# Tuning a nanobody against SUMO, one edit at a time

The target is a metazoan small ubiquitin-related modifier (SUMO): MAEEKKSDEHINLKVTGQDGSVVHFKIKKNTPLRKLMSAYCERTGVKMGSMRFRFDGQPINETDTPSQLDMEDGDAIDVFQQQTGGHFKYFMKS

The starting binder is a 114-residue nanobody: DVQLQESGGGLVQAGGSLRLSCAASGSVSSFRPMGWWRQAPGKEREFVARIKKNGKTMLADSVKGRFTISIDSAENTLALQMNRLKPEDTAVYYCFAIKNQKYWGQGTQVTVSS

Predicted complex (target, then binder):
Amino acid sequence: MAEEKKSDEHINLKVTGQDGSVVHFKIKKNTPLRKLMSAYCERTGVKMGSMRFRFDGQPINETDTPSQLDMEDGDAIDVFQQQTGGHFKYFMKS
Amino acid sequence: DVQLQESGGGLVQAGGSLRLSCAASGSVSSFRPMGWWRQAPGKEREFVARIKKNGKTMLADSVKGRFTISIDSAENTLALQMNRLKPEDTAVYYCFAIKNQKYWGQGTQVTVSS
Repeated sequence: MAEEKKSDEHINLKVTGQDGSVVHFKIKKNTPLRKLMSAYCERTGVKMGSMRFRFDGQPINETDTPSQLDMEDGDAIDVFQQQTGGHFKYFMKS
Repeated sequence: DVQLQESGGGLVQAGGSLRLSCAASGSVSSFRPMGWWRQAPGKEREFVARIKKNGKTMLADSVKGRFTISIDSAENTLALQMNRLKPEDTAVYYCFAIKNQKYWGQGTQVTVSS
């Protein structure tokens, strides 16, 4: 309901790409994850809508917050490419 | 730097059990988190389970109550105990670990026959 209560403590989250990269973000528990997703896309030069973000295998919505998903310091988010207009099967055949 | 090696895969009949192990060249206590993903032929990779440094675990809904994830610090291994296996559990299982990079093992095949 009310989400503007600024959580006091930041947590560190890891965003892991398919290439094995890890990008670190520090975010307050009450901040919508759209900010993290947006920052990741800007830093990596991709469009916001071109990536899927998952936490423990589940899609993350832009309005979700770390507290709503019960995230803790050091948790990892997985990021995947999303193909516009079609399903793009990921290759991970390595 | 870090090498992960899975073992324990194989062919098992439905209802059976298998225990997968993942040996790491670095200390398992330094990874945050470690876990397992799997990929069946023609399907996207699927999250299976992960364990955090603080011992908290998360398992996918499809395996809750059947699979257990653990770390054996003495042997420096990550384990996945798989009970009551079903044909739909057939997949290549990959160990992963996260530190300064995300590391993957080579994968081990699990085949569950009916």

The site spans several of the target's strands and loops. The binder's CDR2 faces the target's acidic loop residues D56, E72 and D75, its CDR3 lies against target T16, G20 and D78, and its CDR1 reaches target K14. The nanobody's framework also meets the target, around R52, G57, F80 and M92. Numbering is sequential along each chain and follows no antibody scheme.

Every structure and every effect on binding here is a computer prediction, not a measurement. Each variant is made from the running best, initially the starting design, and compared with it.

## 1. I98→L

I98 in CDR3 rests against target T16. Is I98→L predicted to damage the interface?

Yes, binding likely suffers. The variant has no reliable modelled pose, so there are no new contacts to read. Leucine is the same size as isoleucine, which suggests that shape matters here.

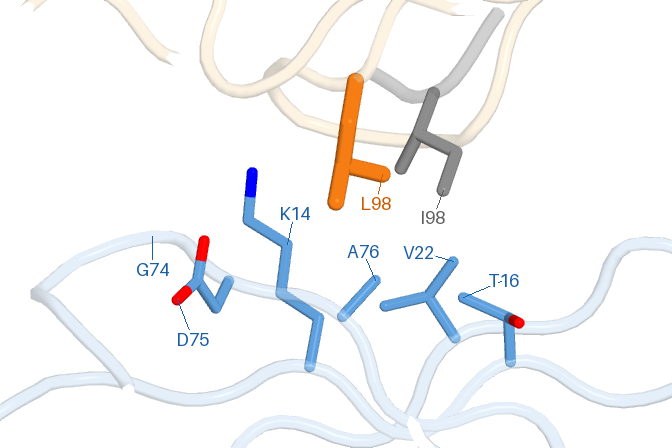
I98→L near target T16 and A76, with the old side chain gray, the new one orange and target residues blue. Each close-up shows one of several predicted models, with close polar atoms joined by dashes; the text follows the consensus of the predictions, so the two can differ.

## 2. K52→Q

K52 in CDR2 forms salt bridges with target E72 and D75. Should we expect K52→Q to bind less or more avidly than the running best?

Less avidly, by the prediction, and its placement is uncertain. Glutamine can hydrogen-bond but carries no charge, probably making it a poorer partner for two carboxylates.

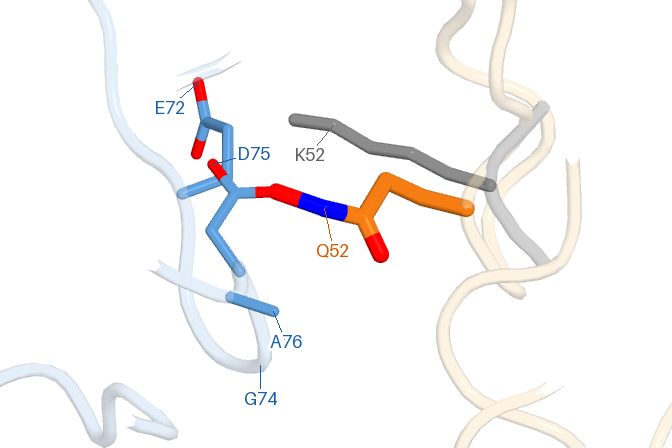
K52→Q beside target E72 and D75.

## 3. R50→G

R50 in CDR2 makes a salt bridge with target D56. Is the nanobody predicted to be a worse binder after R50→G?

Yes, far worse, and no dependable pose emerges. Glycine removes the charged side chain and loosens the backbone, and either change could contribute.

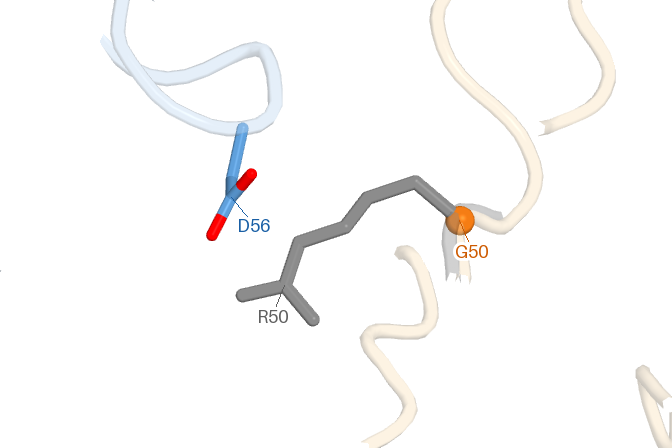
R50→G near target D56, with the variant laid onto the earlier design's pose.

## 4. R50→K

R50→K keeps a positive charge on the binder residue that pairs with target D56. Does it damage the modelled interface?

Yes, binding likely suffers. The pose is too uncertain to interpret, but charge alone seems insufficient. Arginine's flat guanidinium group offers reach and hydrogen-bonding geometry that lysine lacks.

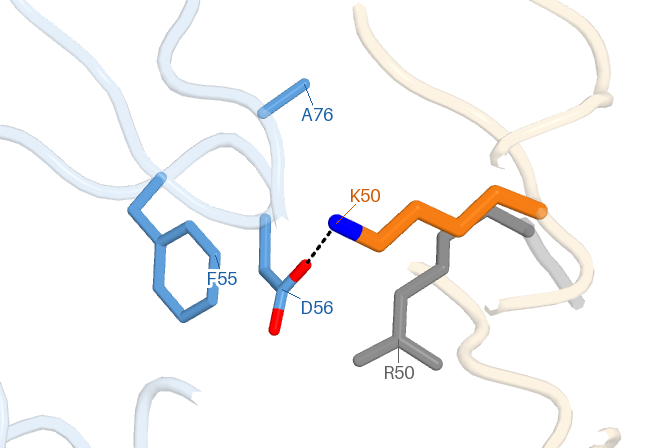
R50→K with target F55, D56 and A76.

## 5. Q101→Y

Q101 in CDR3 only grazes target G20 and V22. Is Q101→Y expected to bind less or more avidly?

More avidly, the prediction says, and it becomes the running best. Y101 lies against target G20 and S21 and hydrogen-bonds to the backbone of target D19. Glycine leaves the target's backbone exposed, plausibly offering a good surface for a flat ring.

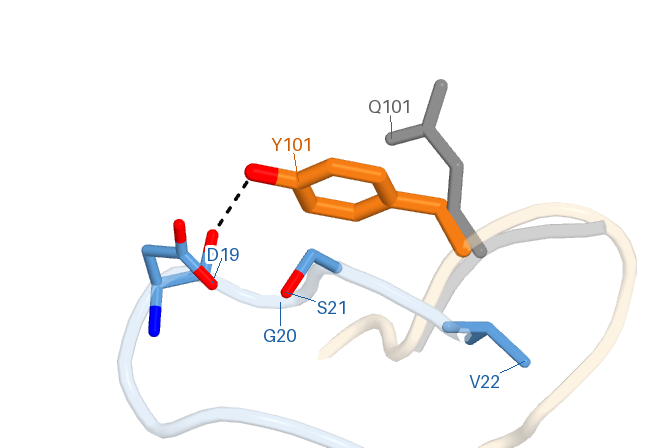
Q101→Y alongside target D19, G20, S21 and V22.

## 6. M58→R

M58 in CDR2 leans on target D56. Does M58→R make a worse binder in the computation?

No, predicted binding is about the same, and the running best keeps M58. R58 preserves the packing and adds a salt bridge to target D56. Binder R50 already pairs with that carboxylate, so another charge may add little.

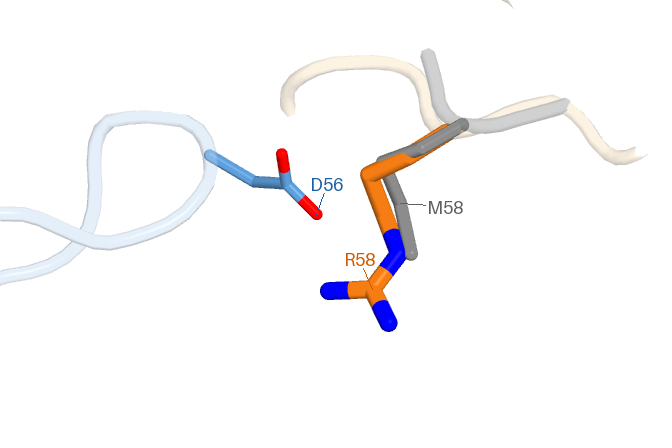
M58→R next to target D56.

## 7. I98→Y

I98→Y puts an aromatic ring where the binder's isoleucine meets target T16. Is it expected to harm the interface?

Yes, binding likely suffers badly, and the nanobody cannot be placed with confidence. Tyrosine may be too bulky for the space against this strand.

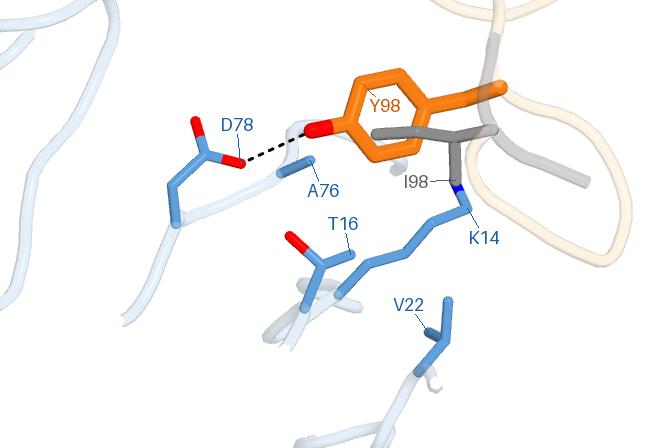
I98→Y among target K14, T16, V22, A76 and D78.

## 8. Y101→F

Binder Y101 covers target G20 and S21 and hydrogen-bonds to the target's D19 backbone. Is Y101→F predicted to bind less or more avidly?

About equally avidly, so Y101 stays. F101 loses the hydrogen bond but keeps the packing, which suggests that the ring supplies most of the benefit.

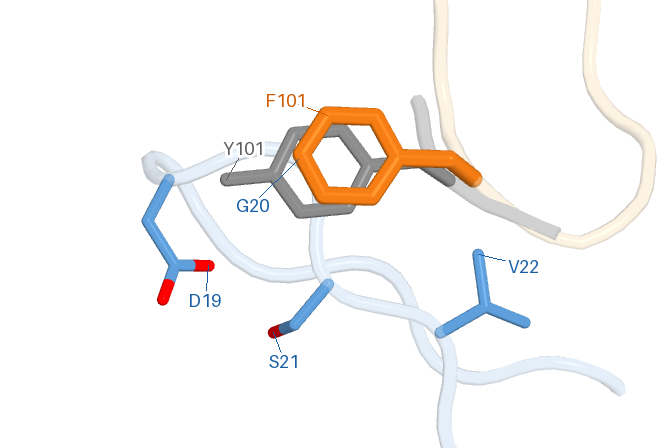
Y101→F beside target D19, G20 and S21.

## 9. R50→L

In the running best, R50 both packs against target D56 and pairs with its charge. Is predicted binding worse after R50→L?

Yes, it is worse. L50 hardly reaches target D56. Elsewhere, binder K52 gains a hydrogen bond to the target's D70 backbone and binder K53 a salt bridge with target D73, but these apparently cannot replace the arginine.

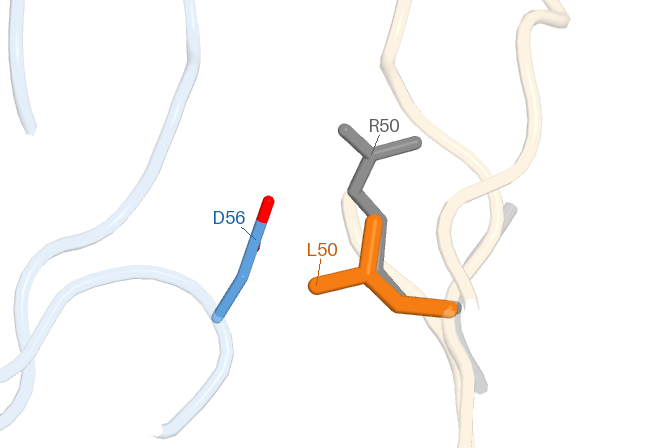
R50→L facing target D56.

## 10. K102→N

K102 in CDR3 lies along target T16 and G20, shares a backbone-to-backbone hydrogen bond with that glycine, and forms a salt bridge with target D78. Does K102→N damage the predicted interface?

Yes, binding likely suffers greatly, with no trustworthy pose. Short, neutral asparagine probably supplies neither lysine's packing nor its reach to the acid.

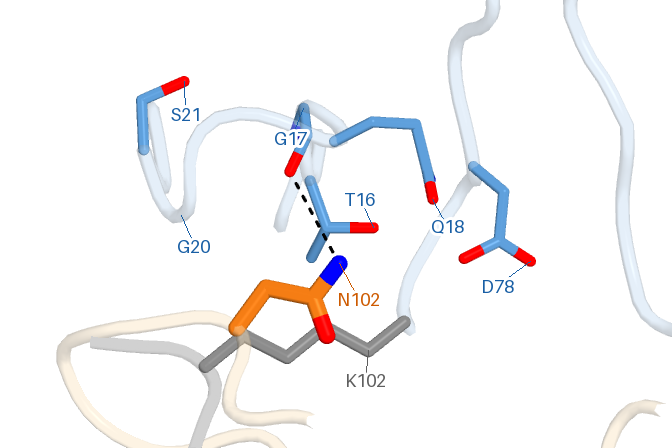
K102→N with target T16, G20 and D78.

## 11. R50→K

R50→K again changes the binder's partner for target D56, now with Y101 in place. Should we expect less or more avid binding?

Less avid binding is predicted. K50 bridges target D56 and D75, while binder K52 gains a hydrogen bond to the target's D70 backbone and binder K53 picks up target D73 and G74. However, packing is lost between binder K52 and target D75, and between binder M58 and target D56. Extra charge pairs seem not to make up for the altered fit.

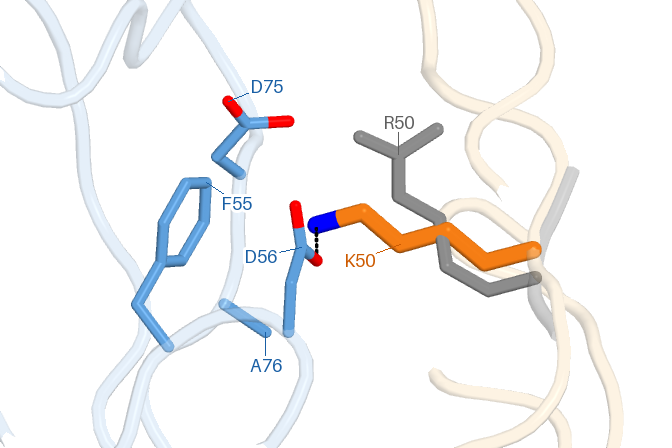
R50→K near target D56 and D75.

## 12. K52→P

Binder K52 pairs with target E72 and D75 and also rests on the latter. Is the nanobody computed to be a worse binder after K52→P?

Yes, far worse, and its position on the target is unresolved. Proline removes the charge and restricts the backbone, which may explain why it fares worse than glutamine did.

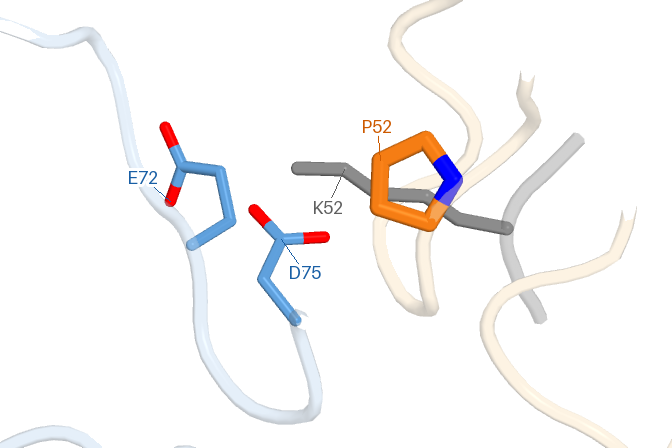
K52→P by target E72 and D75.

## 13. K56→I

The binder's K56, in CDR2, lies against target E72 and forms a salt bridge with it. Is K56→I predicted to bind less or more avidly?

Less avidly. I56 only brushes target E72, although binder K102 gains a hydrogen bond to target T16. A shorter, hydrophobic side chain is probably a poor match for this acidic loop.

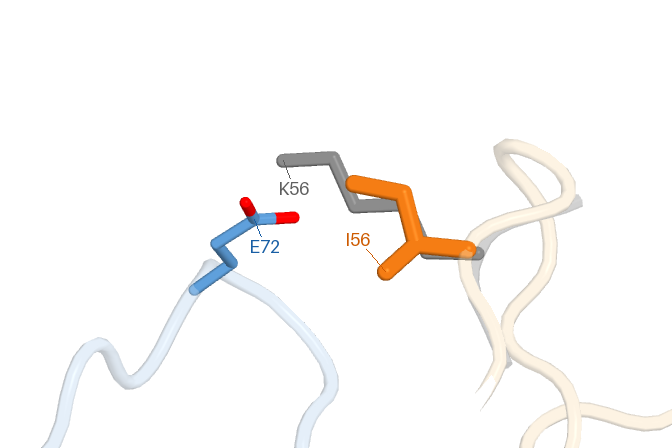
K56→I opposite target E72.

## 14. I98→L

I98→L revisits the binder's contact with target T16, this time alongside Y101. Does it damage the modelled interface?

Yes, binding likely suffers severely, and again no pose is convincing. The aromatic ring nearby does not appear to make position 98 more tolerant.

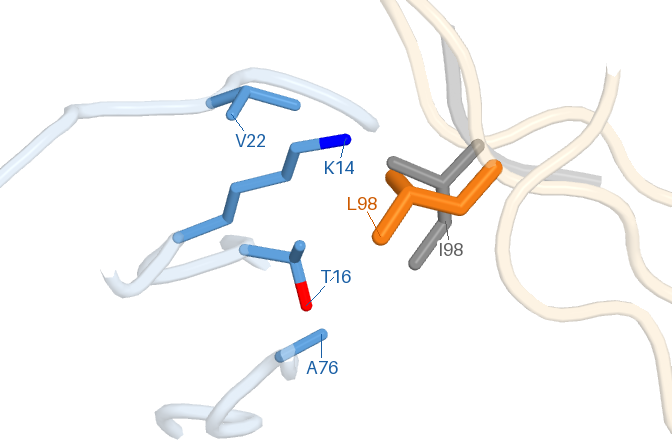
I98→L amid target K14, T16, V22 and A76.

## 15. K102→T

Binder K102 spans target T16, G20 and D78. Do we expect a worse binder after K102→T?

Yes, predicted binding is far worse, and the complex is too uncertain to show contacts. Threonine, like asparagine, could in principle keep the backbone hydrogen bond, so lysine's length and charge are the likelier losses.

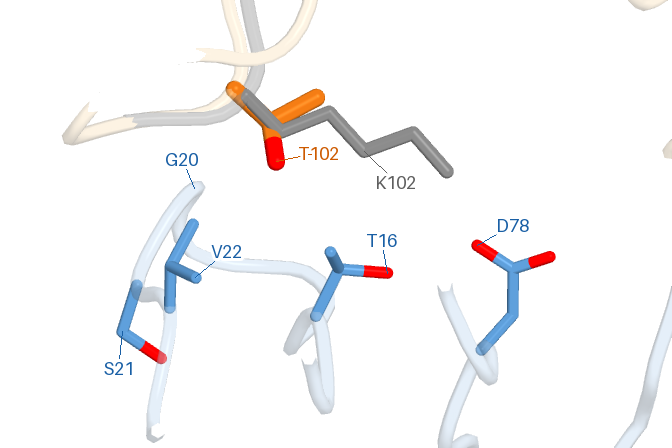
K102→T near target T16, G20 and D78.

## 16. R32→G

R32 in CDR1 hydrogen-bonds through its backbone to target K14. Is R32→G predicted to damage the interface?

No, it likely benefits binding, and G32 joins Y101 in the running best. G32 makes only glancing contact with target K14, so the contacts do not explain the gain. Removing a positive charge near that lysine, or freeing the loop, might help.

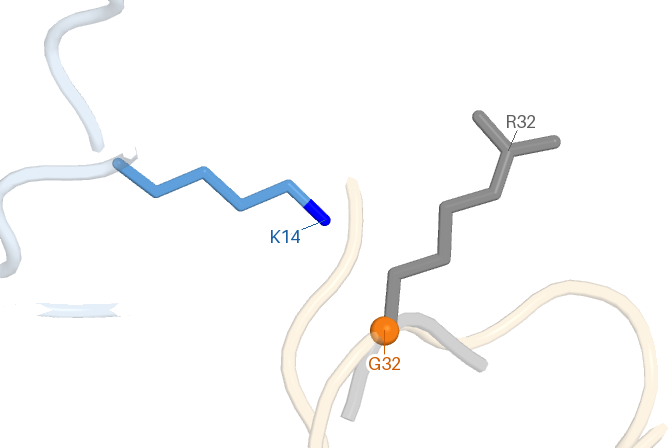
R32→G beside target K14.

## 17. I98→H

I98→H places a polar ring at the binder's contact with target T16. Is this variant expected to bind less or more avidly?

Far less avidly, by the computation, with no settled pose. Taken with leucine and tyrosine, this suggests a preference for isoleucine's compact, β-branched shape.

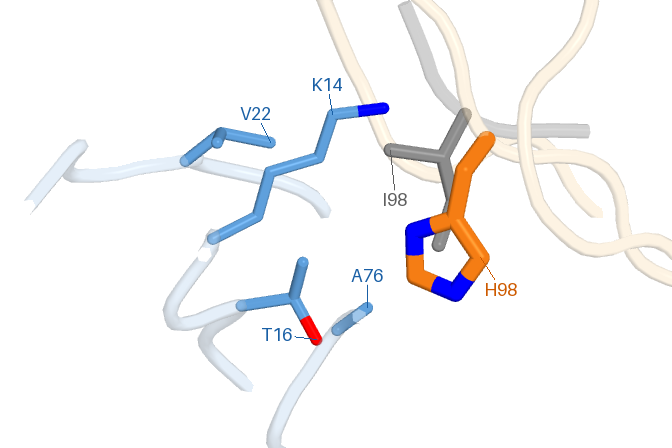
I98→H with target K14, T16, V22 and A76.

## 18. Y101→Q

Binder Y101 contacts target D19, G20 and S21, and Y101→Q restores the starting residue with G32 now present. Is predicted binding worse?

Yes, it is worse, so Y101 stays. Q101 again merely skims target G20 and V22, supporting the idea that the ring's packing matters with either residue at position 32.

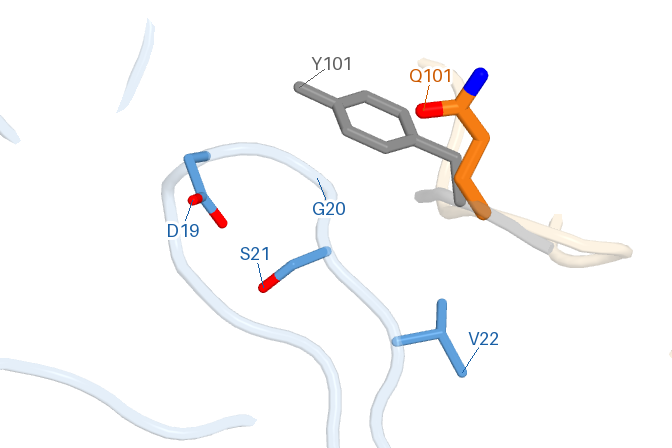
Y101→Q along target D19, G20, S21 and V22.

## 19. P33→E

P33 in CDR1 makes only faint contact with target K14, G74 and A76. Does P33→E damage the predicted interface?

No, it likely benefits binding, and this variant becomes the running best. E33 sits close to target D56, a like charge that would normally repel it, so the contacts do not account for the result. Replacing proline may let the loop settle differently.

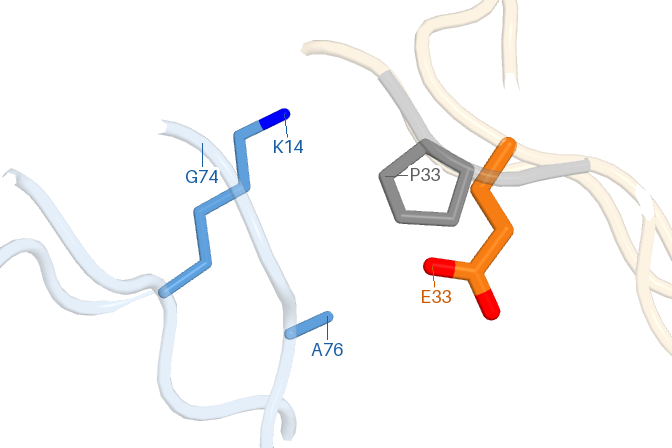
P33→E near target K14, G74 and A76.

## The best design

The overall best carries R32→G + P33→E + Q101→Y and is predicted to bind far better than the start, with a confidently modelled interface.

Its sequence is: DVQLQESGGGLVQAGGSLRLSCAASGSVSSFGEMGWWRQAPGKEREFVARIKKNGKTMLADSVKGRFTISIDSAENTLALQMNRLKPEDTAVYYCFAIKNYKYWGQGTQVTVSS

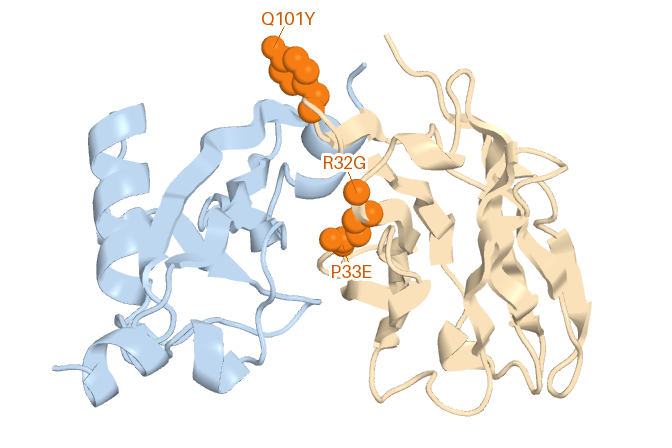
The whole final complex, with the target pale blue, the binder pale orange and the side chains that differ from the start as orange spheres.

## What this target wants from a binder

The predictions favor a positively charged CDR2 facing the target's acidic loops: arginine at binder position 50 for target D56, lysine at 52 for target E72 and D75, and lysine at 56 for target E72. Every neutral replacement tried at these positions lowers predicted binding, and even lysine falls short at 50. An extra positive charge at 58 brings no clear gain.

In CDR3, they favor isoleucine at 98 against target T16, an aromatic ring at 101 over target G20 and S21, and a long, charged lysine at 102 reaching target D78. Tyrosine and phenylalanine serve about equally at 101. In CDR1, they prefer G32 to arginine and E33 to proline, for reasons that remain unclear.

The framework completes the modelled interface, though no variant tests it. Binder W37, R45 and F47 cover the patch formed by target D56, G57 and F80, and binder E44 pairs with target R52 and R54. Binder Q39, Y94 and W104 meet the target's helical F88, M92 and F91, respectively.

The changes to avoid most, by these predictions, are glycine at binder position 50, proline at 52, short neutral side chains at 102, and leucine, tyrosine or histidine at 98.